User: What surface of the target does the binder cover? The target is a YppE family protein from Peribacillus, possibly a single domain.

Target: MTYKSLHETTIELLQYANECMNRYESVRNNLELKFDFYSDIKPFCDKVYHLAKEWEELSQNWIKKEQPRYTNMSGIIQTIDNLNNVAVSSFDRKTSYKRFIDHYQSVTFHLNKVANSTRV

Starting minibinder: SPEEFLIRALRYLEDNEREQKRILGPEYELFALHLKMLIDEARRKRRNGEKFTEEELRENFRRFQQ

Here is the predicted structure of the unmutated complex.
Amino acid sequence: MTYKSLHETTIELLQYANECMNRYESVRNNLELKFDFYSDIKPFCDKVYHLAKEWEELSQNWIKKEQPRYTNMSGIIQTIDNLNNVAVSSFDRKTSYKRFIDHYQSVTFHLNKVANSTRV
Amino acid sequence: SPEEFLIRALRYLEDNEREQKRILGPEYELFALHLKMLIDEARRKRRNGEKFTEEELRENFRRFQQ
Repeated sequence: MTYKSLHETTIELLQYANECMNRYESVRNNLELKFDFYSDIKPFCDKVYHLAKEWEELSQNWIKKEQPRYTNMSGIIQTIDNLNNVAVSSFDRKTSYKRFIDHYQSVTFHLNKVANSTRV
Repeated sequence: SPEEFLIRALRYLEDNEREQKRILGPEYELFALHLKMLIDEARRKRRNGEKFTEEELRENFRRFQQ
């Protein structure tokens, strides 16, 4: 059985996570960088949320059928929570660097694990 | 005043973080950031002799729900 949709969705979420990391670094390095809540922040965060909900459903089906070693729904839910937090926090320069990096690294670690497990 | 309302709303959200995170899910962080930004805008307007109006407050919350 192939899990191409789960793999592709995981790669898209990784791209968003990396976009968040790049934005956060830009926000820290350029104090004049400003974002509009309704044209920049909310649309991006909503996009991440909806893709993460799709990823959750695809992951649940995968875990139910394949029972992958080292991946469970608790880890999936934790990753989604962290990813949604990273998305919002990437726009806020007051976010602690250590906290942001720790969440980003946790998110990308788990996304890479799923992506590697579902590679066609 | 709109500014005072926004400050109280953010305080309530933060004081009740566990419950509000359970209710709002990922919207909690987004809503909190939105309140912070609106407070900053209201303070900026007050410094410039402008007023953040009740109509502006209602408009912002209406947009958030969409």

Advisor: It covers a mostly helical patch including the target's Phe37, Tyr38, Ile41, Cys45 and Val88, alongside the charged Lys42, Asp46 and Asp92. The binder meets it with its third helix (positions 26 to 37) and fourth (60 to 64). All structures and outcomes here are predictions, not measurements. Each step swaps binder residues and is compared with the parent sequence, the leading design at that point.

User: What does p.Leu30Lys+p.Phe64Leu do?

Advisor: The modelled interface deteriorates sharply, and no reliable placement emerges. In the parent, Leu30 nestles among the target's Phe37, Lys42, Cys45 and Val88, while Phe64 touches its Phe37. Burying a charge or shrinking the ring could each be costly.

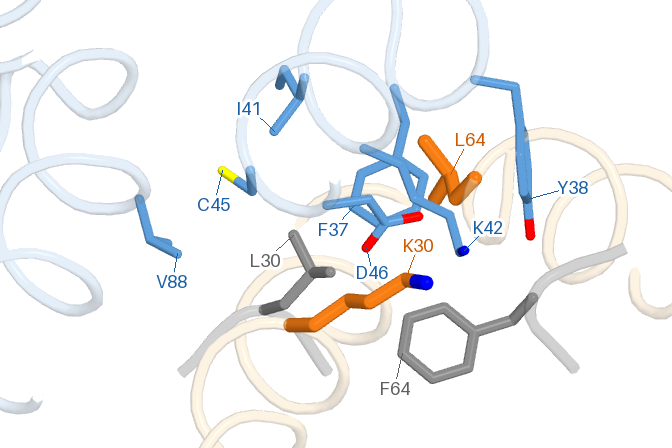
p.Leu30Lys+p.Phe64Leu overlaid on the parent's pose near target Phe37, Lys42 and Val88, with old side chains gray, new ones orange and target residues blue. Throughout, dashed lines are the polar contacts of just the one model drawn; some don't hold up in repeat predictions, and the text doesn't count them.

User: And p.Pro26Asp?

Advisor: This is expected to be a weaker binder. Pro26 rests against the target's Tyr49 and Asn84; aspartate keeps only Tyr49, and the binder shifts. A carboxylate probably replaces the compact, nonpolar ring poorly.

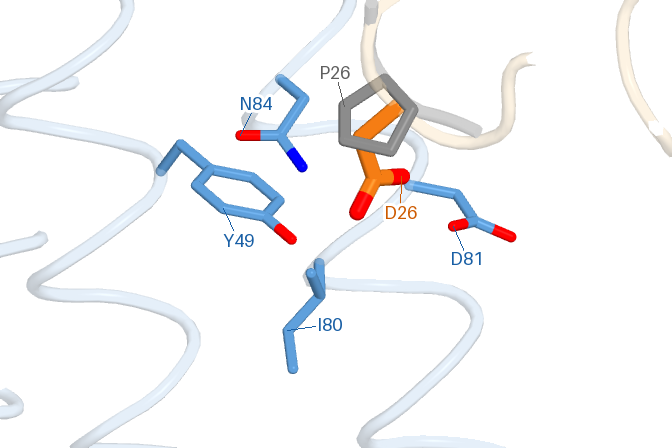
p.Pro26Asp beside target Tyr49 and Asn84.

User: What about p.Pro26Phe+p.Arg63Phe?

Advisor: The modelled interface deteriorates. Phe26 adds the target's Cys45 to proline's contacts, but Phe63 loses arginine's hold on target Tyr38. The binder's His34 and Phe64 also lose their hydrogen bonds to Tyr38, and Phe64 leaves target Phe37. These losses may outweigh the gain, though neither swap is isolated.

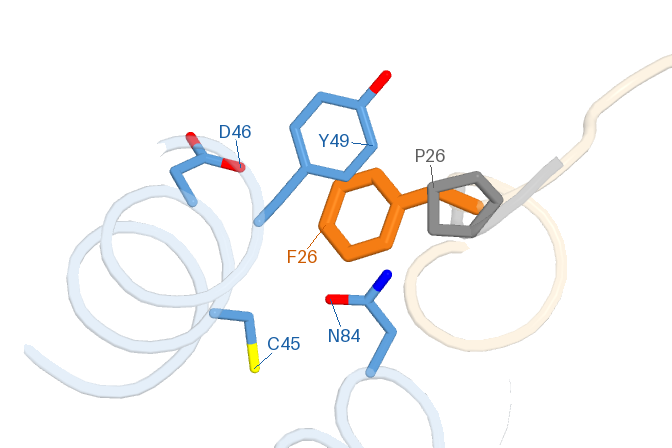
p.Pro26Phe beside target Cys45, Tyr49 and Asn84.

User: How does p.Leu33Gln fare?

Advisor: A much weaker binder is predicted, with no dependable pose. Leu33 lies against the target's Ile41, Val88 and Asp92, and a polar amide probably suits those first two greasy neighbours badly.

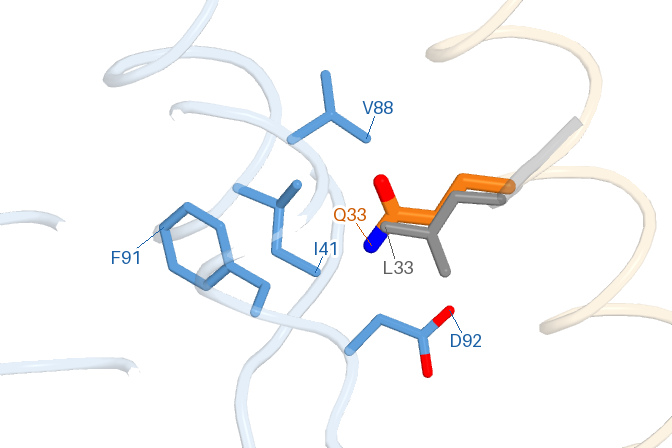
p.Leu33Gln overlaid on the parent's pose near target Ile41, Val88 and Asp92.

User: And p.Glu29Asp+p.Phe64Ile?

Advisor: Predicted binding weakens. Asp29 preserves glutamate's hydrogen bond to target Asn85 and its contact with Val88. Ile64, however, loses target Phe37, and the backbone hydrogen bonds linking binder positions 60 and 64 to target Tyr38 disappear. That suggests trouble at position 64 without proving it.

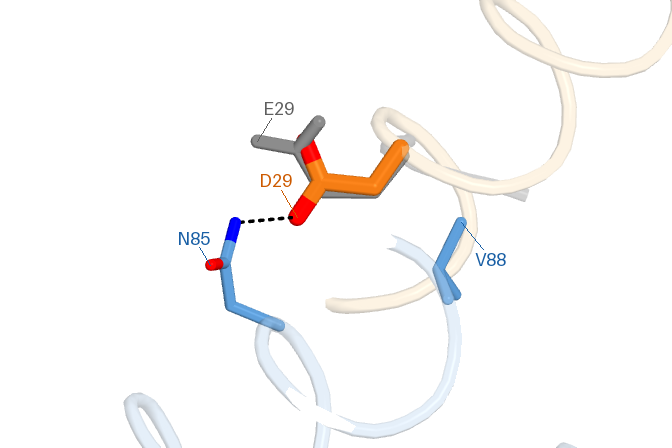
p.Glu29Asp beside target Asn85 and Val88.

User: What happens with p.Leu30Phe+p.Met37Phe?

Advisor: The modelled interface deteriorates badly, leaving the binder's position uncertain. The binder's Met37 normally lies against the target's Phe37 and Ile41, and Leu30 shares that Phe37. Rigid rings may crowd this area, but either swap could be responsible.

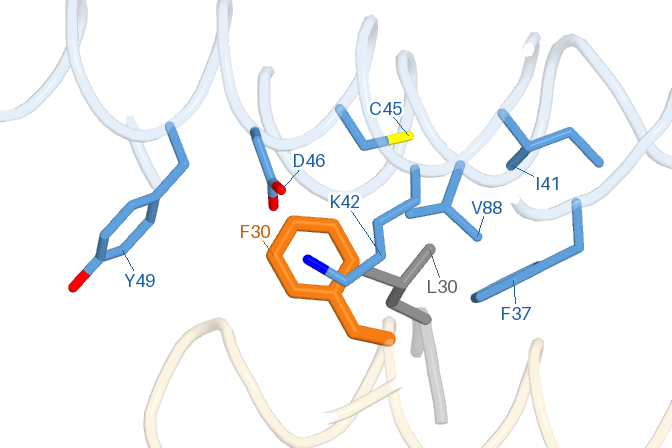
p.Leu30Phe among target Phe37, Lys42, Cys45 and Val88.

User: And p.Leu33Pro+p.Phe64Ile?

Advisor: Expect a far weaker binder, with no trustworthy pose. Proline lacks a backbone NH and may distort the third helix where leucine meets target Ile41 and Val88. The accompanying swap also removes the ring that touches target Phe37.

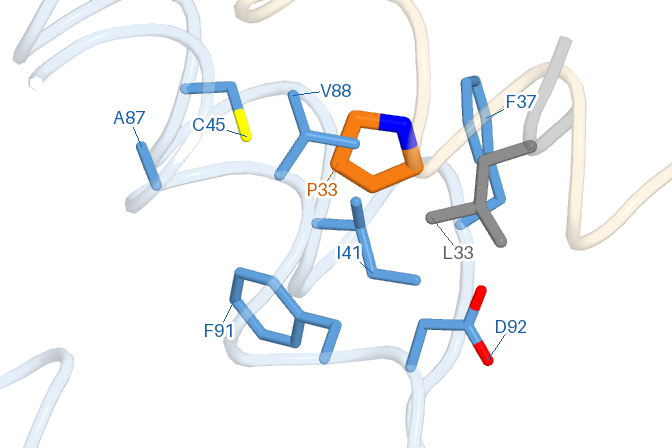
p.Leu33Pro overlaid on the parent's pose near target Ile41 and Val88.

User: What does p.Glu27His do?

Advisor: The modelled interface is essentially unchanged. Glu27 sits near the target's like-charged Asp46; histidine removes that pairing and touches target Tyr49. Apparently neither matters much, and the parent stays.

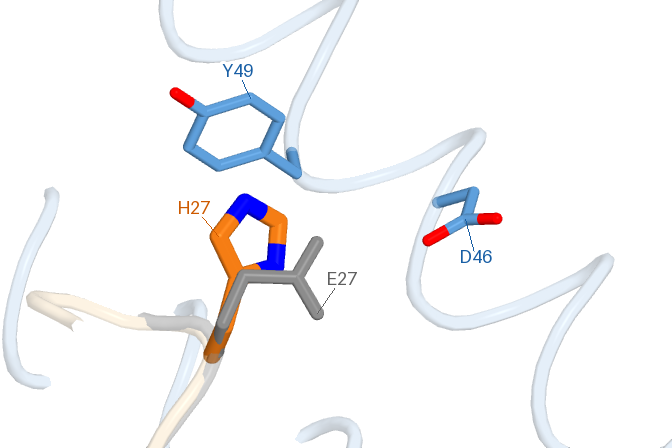
p.Glu27His beside target Asp46 and Tyr49.

User: How about p.Leu33Tyr?

Advisor: Predicted binding falls steeply, and no convincing pose remains. Tyrosine is bulkier and more polar than leucine. Taken with glutamine, it suggests that the space by target Ile41 and Val88 prefers a medium aliphatic side chain.

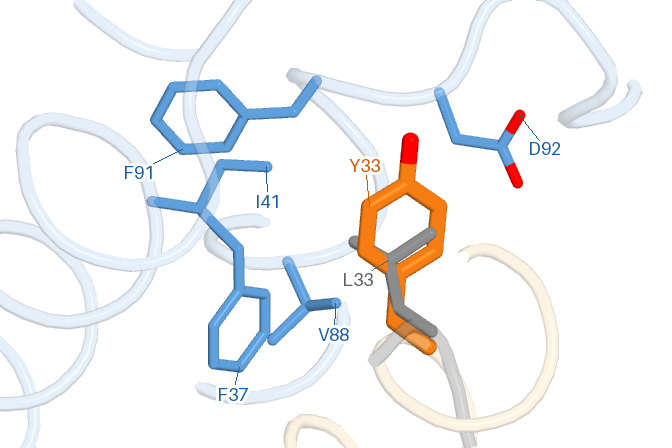
p.Leu33Tyr near target Ile41, Val88 and Asp92.

User: And p.Leu30Met?

Advisor: The modelled interface deteriorates. Methionine still reaches the target's Phe37 and Lys42 but loses Cys45 and Val88. Both side chains are hydrophobic, so leucine's branched shape probably matters.

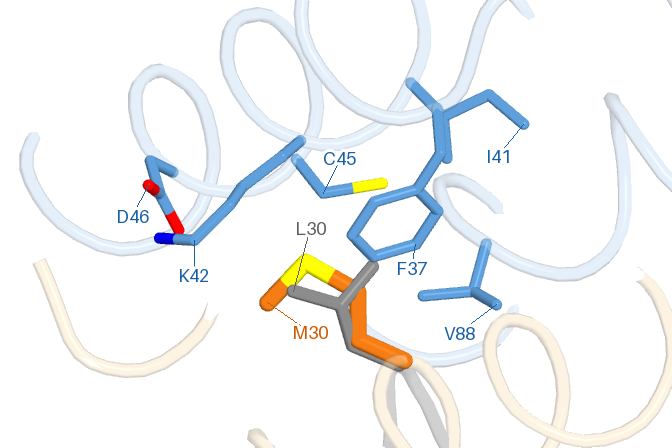
p.Leu30Met among target Phe37, Lys42, Cys45 and Val88.

User: What about p.His34Lys?

Advisor: It is expected to be a much weaker binder, and the model cannot place it reliably. His34 lies against the target's Phe37 and Tyr38 and hydrogen-bonds to the latter. A positive charge may be unwelcome in this aromatic corner, close to target Lys42.

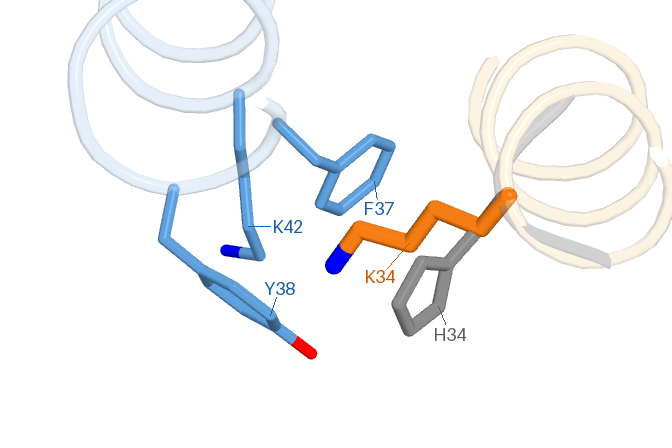
p.His34Lys overlaid on the parent's pose near target Phe37, Tyr38 and Lys42.

User: And p.Glu27His+p.Glu59Gly?

Advisor: Predicted binding holds about level, so the parent is retained. His27 again removes the like charge near target Asp46, this time without a lasting contact of its own. Position 59 does not consistently touch the target as either residue.

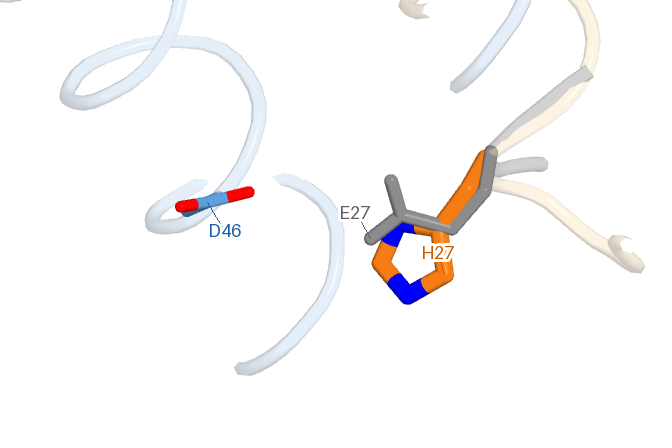
p.Glu27His near target Asp46.

User: How does p.Met37Val fare?

Advisor: A weaker binder is expected. The pose changes, and valine meets the target's Asn84 instead of its Phe37 and Ile41. It may be too short to cover them as methionine does.

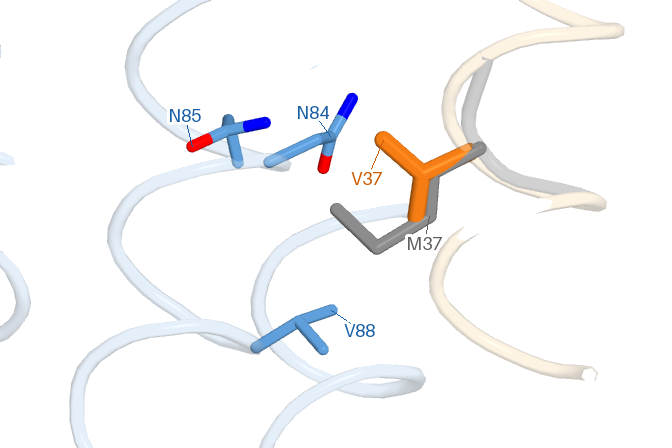
p.Met37Val near target Asn84, Asn85 and Val88, with the old binder overlaid on the new pose.

User: What about p.His34Phe?

Advisor: The modelled interface improves, and this becomes the parent sequence. Phe34 keeps the target's Phe37 but gives up histidine's contacts with Tyr38. The binder's Asn60 gains a hydrogen bond to Tyr38, while Phe64 loses its backbone one. A nonpolar side chain against target Phe37 seems worth more than histidine's hydrogen bond.

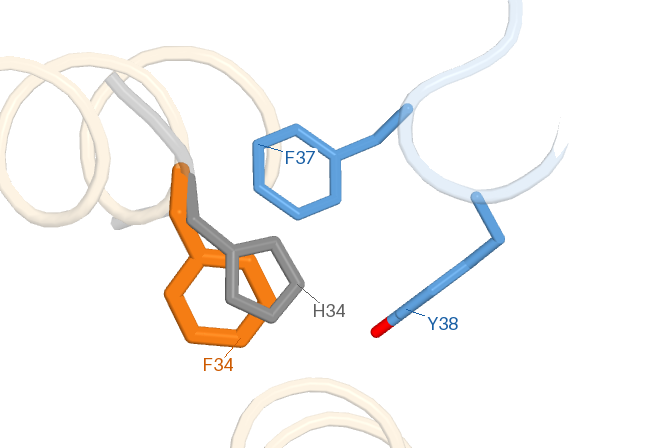
p.His34Phe beside target Phe37 and Tyr38.

User: And p.Leu30Lys on this parent?

Advisor: The modelled interface deteriorates. Lysine keeps target Phe37 and forms a salt bridge with Asp46, but loses Cys45 and Val88 and approaches the positive Lys42. The binder's Glu27 also ends up near the like-charged Asp46. The bridge apparently cannot repay these costs.

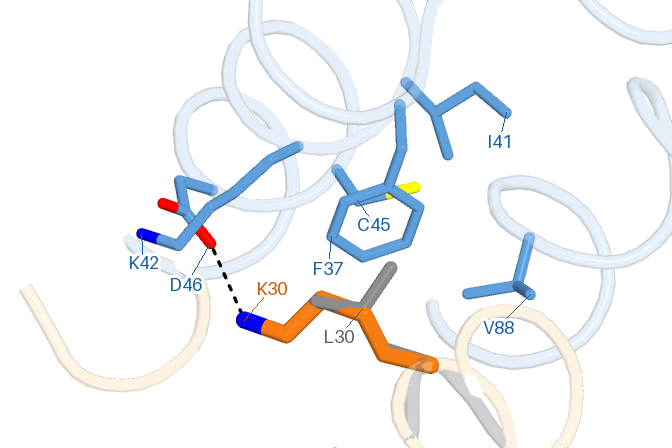
p.Leu30Lys among target Phe37, Lys42, Asp46 and Val88.

User: What does p.Glu29Tyr+p.Phe34Leu do?

Advisor: This is expected to be a stronger binder, and both swaps are kept. Tyr29 trades glutamate's hydrogen bond to target Asn85 for one to Asp81, and its ring spans Asp81, Asn84, Asn85 and Val88. Leu34 still touches target Phe37.

Elsewhere, the binder's Lys21 and Asp40 gain salt bridges to target Asp81 and Lys94 respectively. Its Leu30 regains target Lys42, while its Pro26 loses Asn84. Tyrosine's wider coverage is a plausible cause, but the swaps are not tested separately.

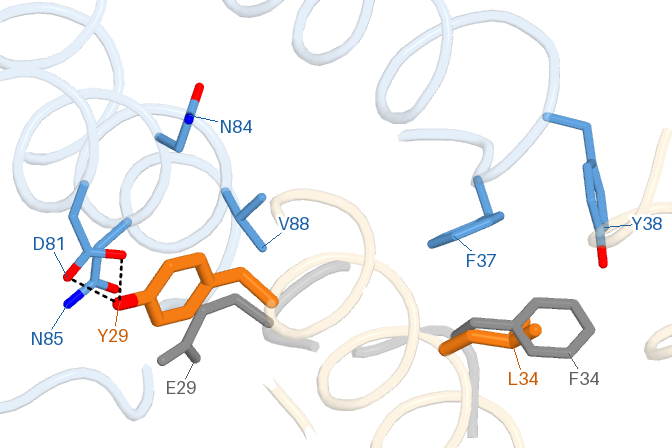
p.Glu29Tyr+p.Phe34Leu beside target Phe37, Asp81, Asn84, Asn85 and Val88.

User: Which design leads overall?

Advisor: That one, which is p.Glu29Tyr+p.His34Leu relative to the start. It is expected to be a much stronger binder, and its interface is modelled confidently.

Final sequence: SPEEFLIRALRYLEDNEREQKRILGPEYYLFALLLKMLIDEARRKRRNGEKFTEEELRENFRRFQQ

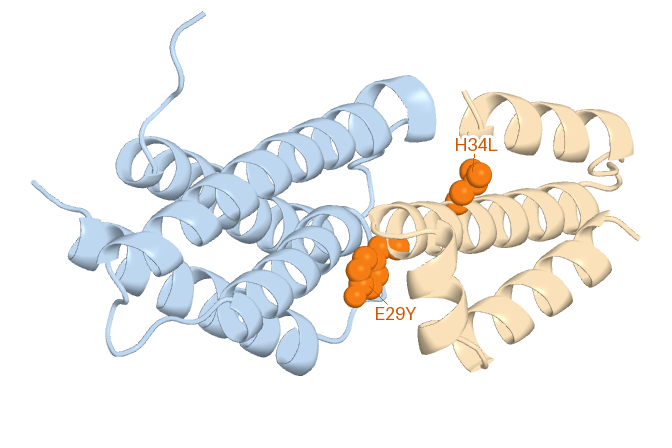
The final complex, with the target pale blue, the binder pale orange and side chains differing from the start as orange spheres.

User: So what does this target want from a binder?

Advisor: The predictions favor a closely fitted hydrophobic core on the third helix: leucines at 30 and 33 and methionine at 37, covering the target's Phe37, Ile41, Cys45 and Val88. Binder position 34 does best nonpolar, as phenylalanine or as leucine alongside Tyr29, which reaches target Asp81.

They also favor retaining the binder's Pro26 against target Tyr49, and its Asn60, Arg63 and Phe64 around target Tyr38 and Phe37, although 63 and 64 change only in pairs and 60 is untested. Salt bridges from binder Lys21, Lys36 and Asp40 to target Asp81, Asp92 and Lys94 line the rim, while binder positions 27 and 59 appear tolerant.

The swaps to avoid, as modelled, are aspartate at 26, lysine at 30 or 34, methionine at 30, valine at 37, and polar, bulky or probably helix-breaking residues at 33.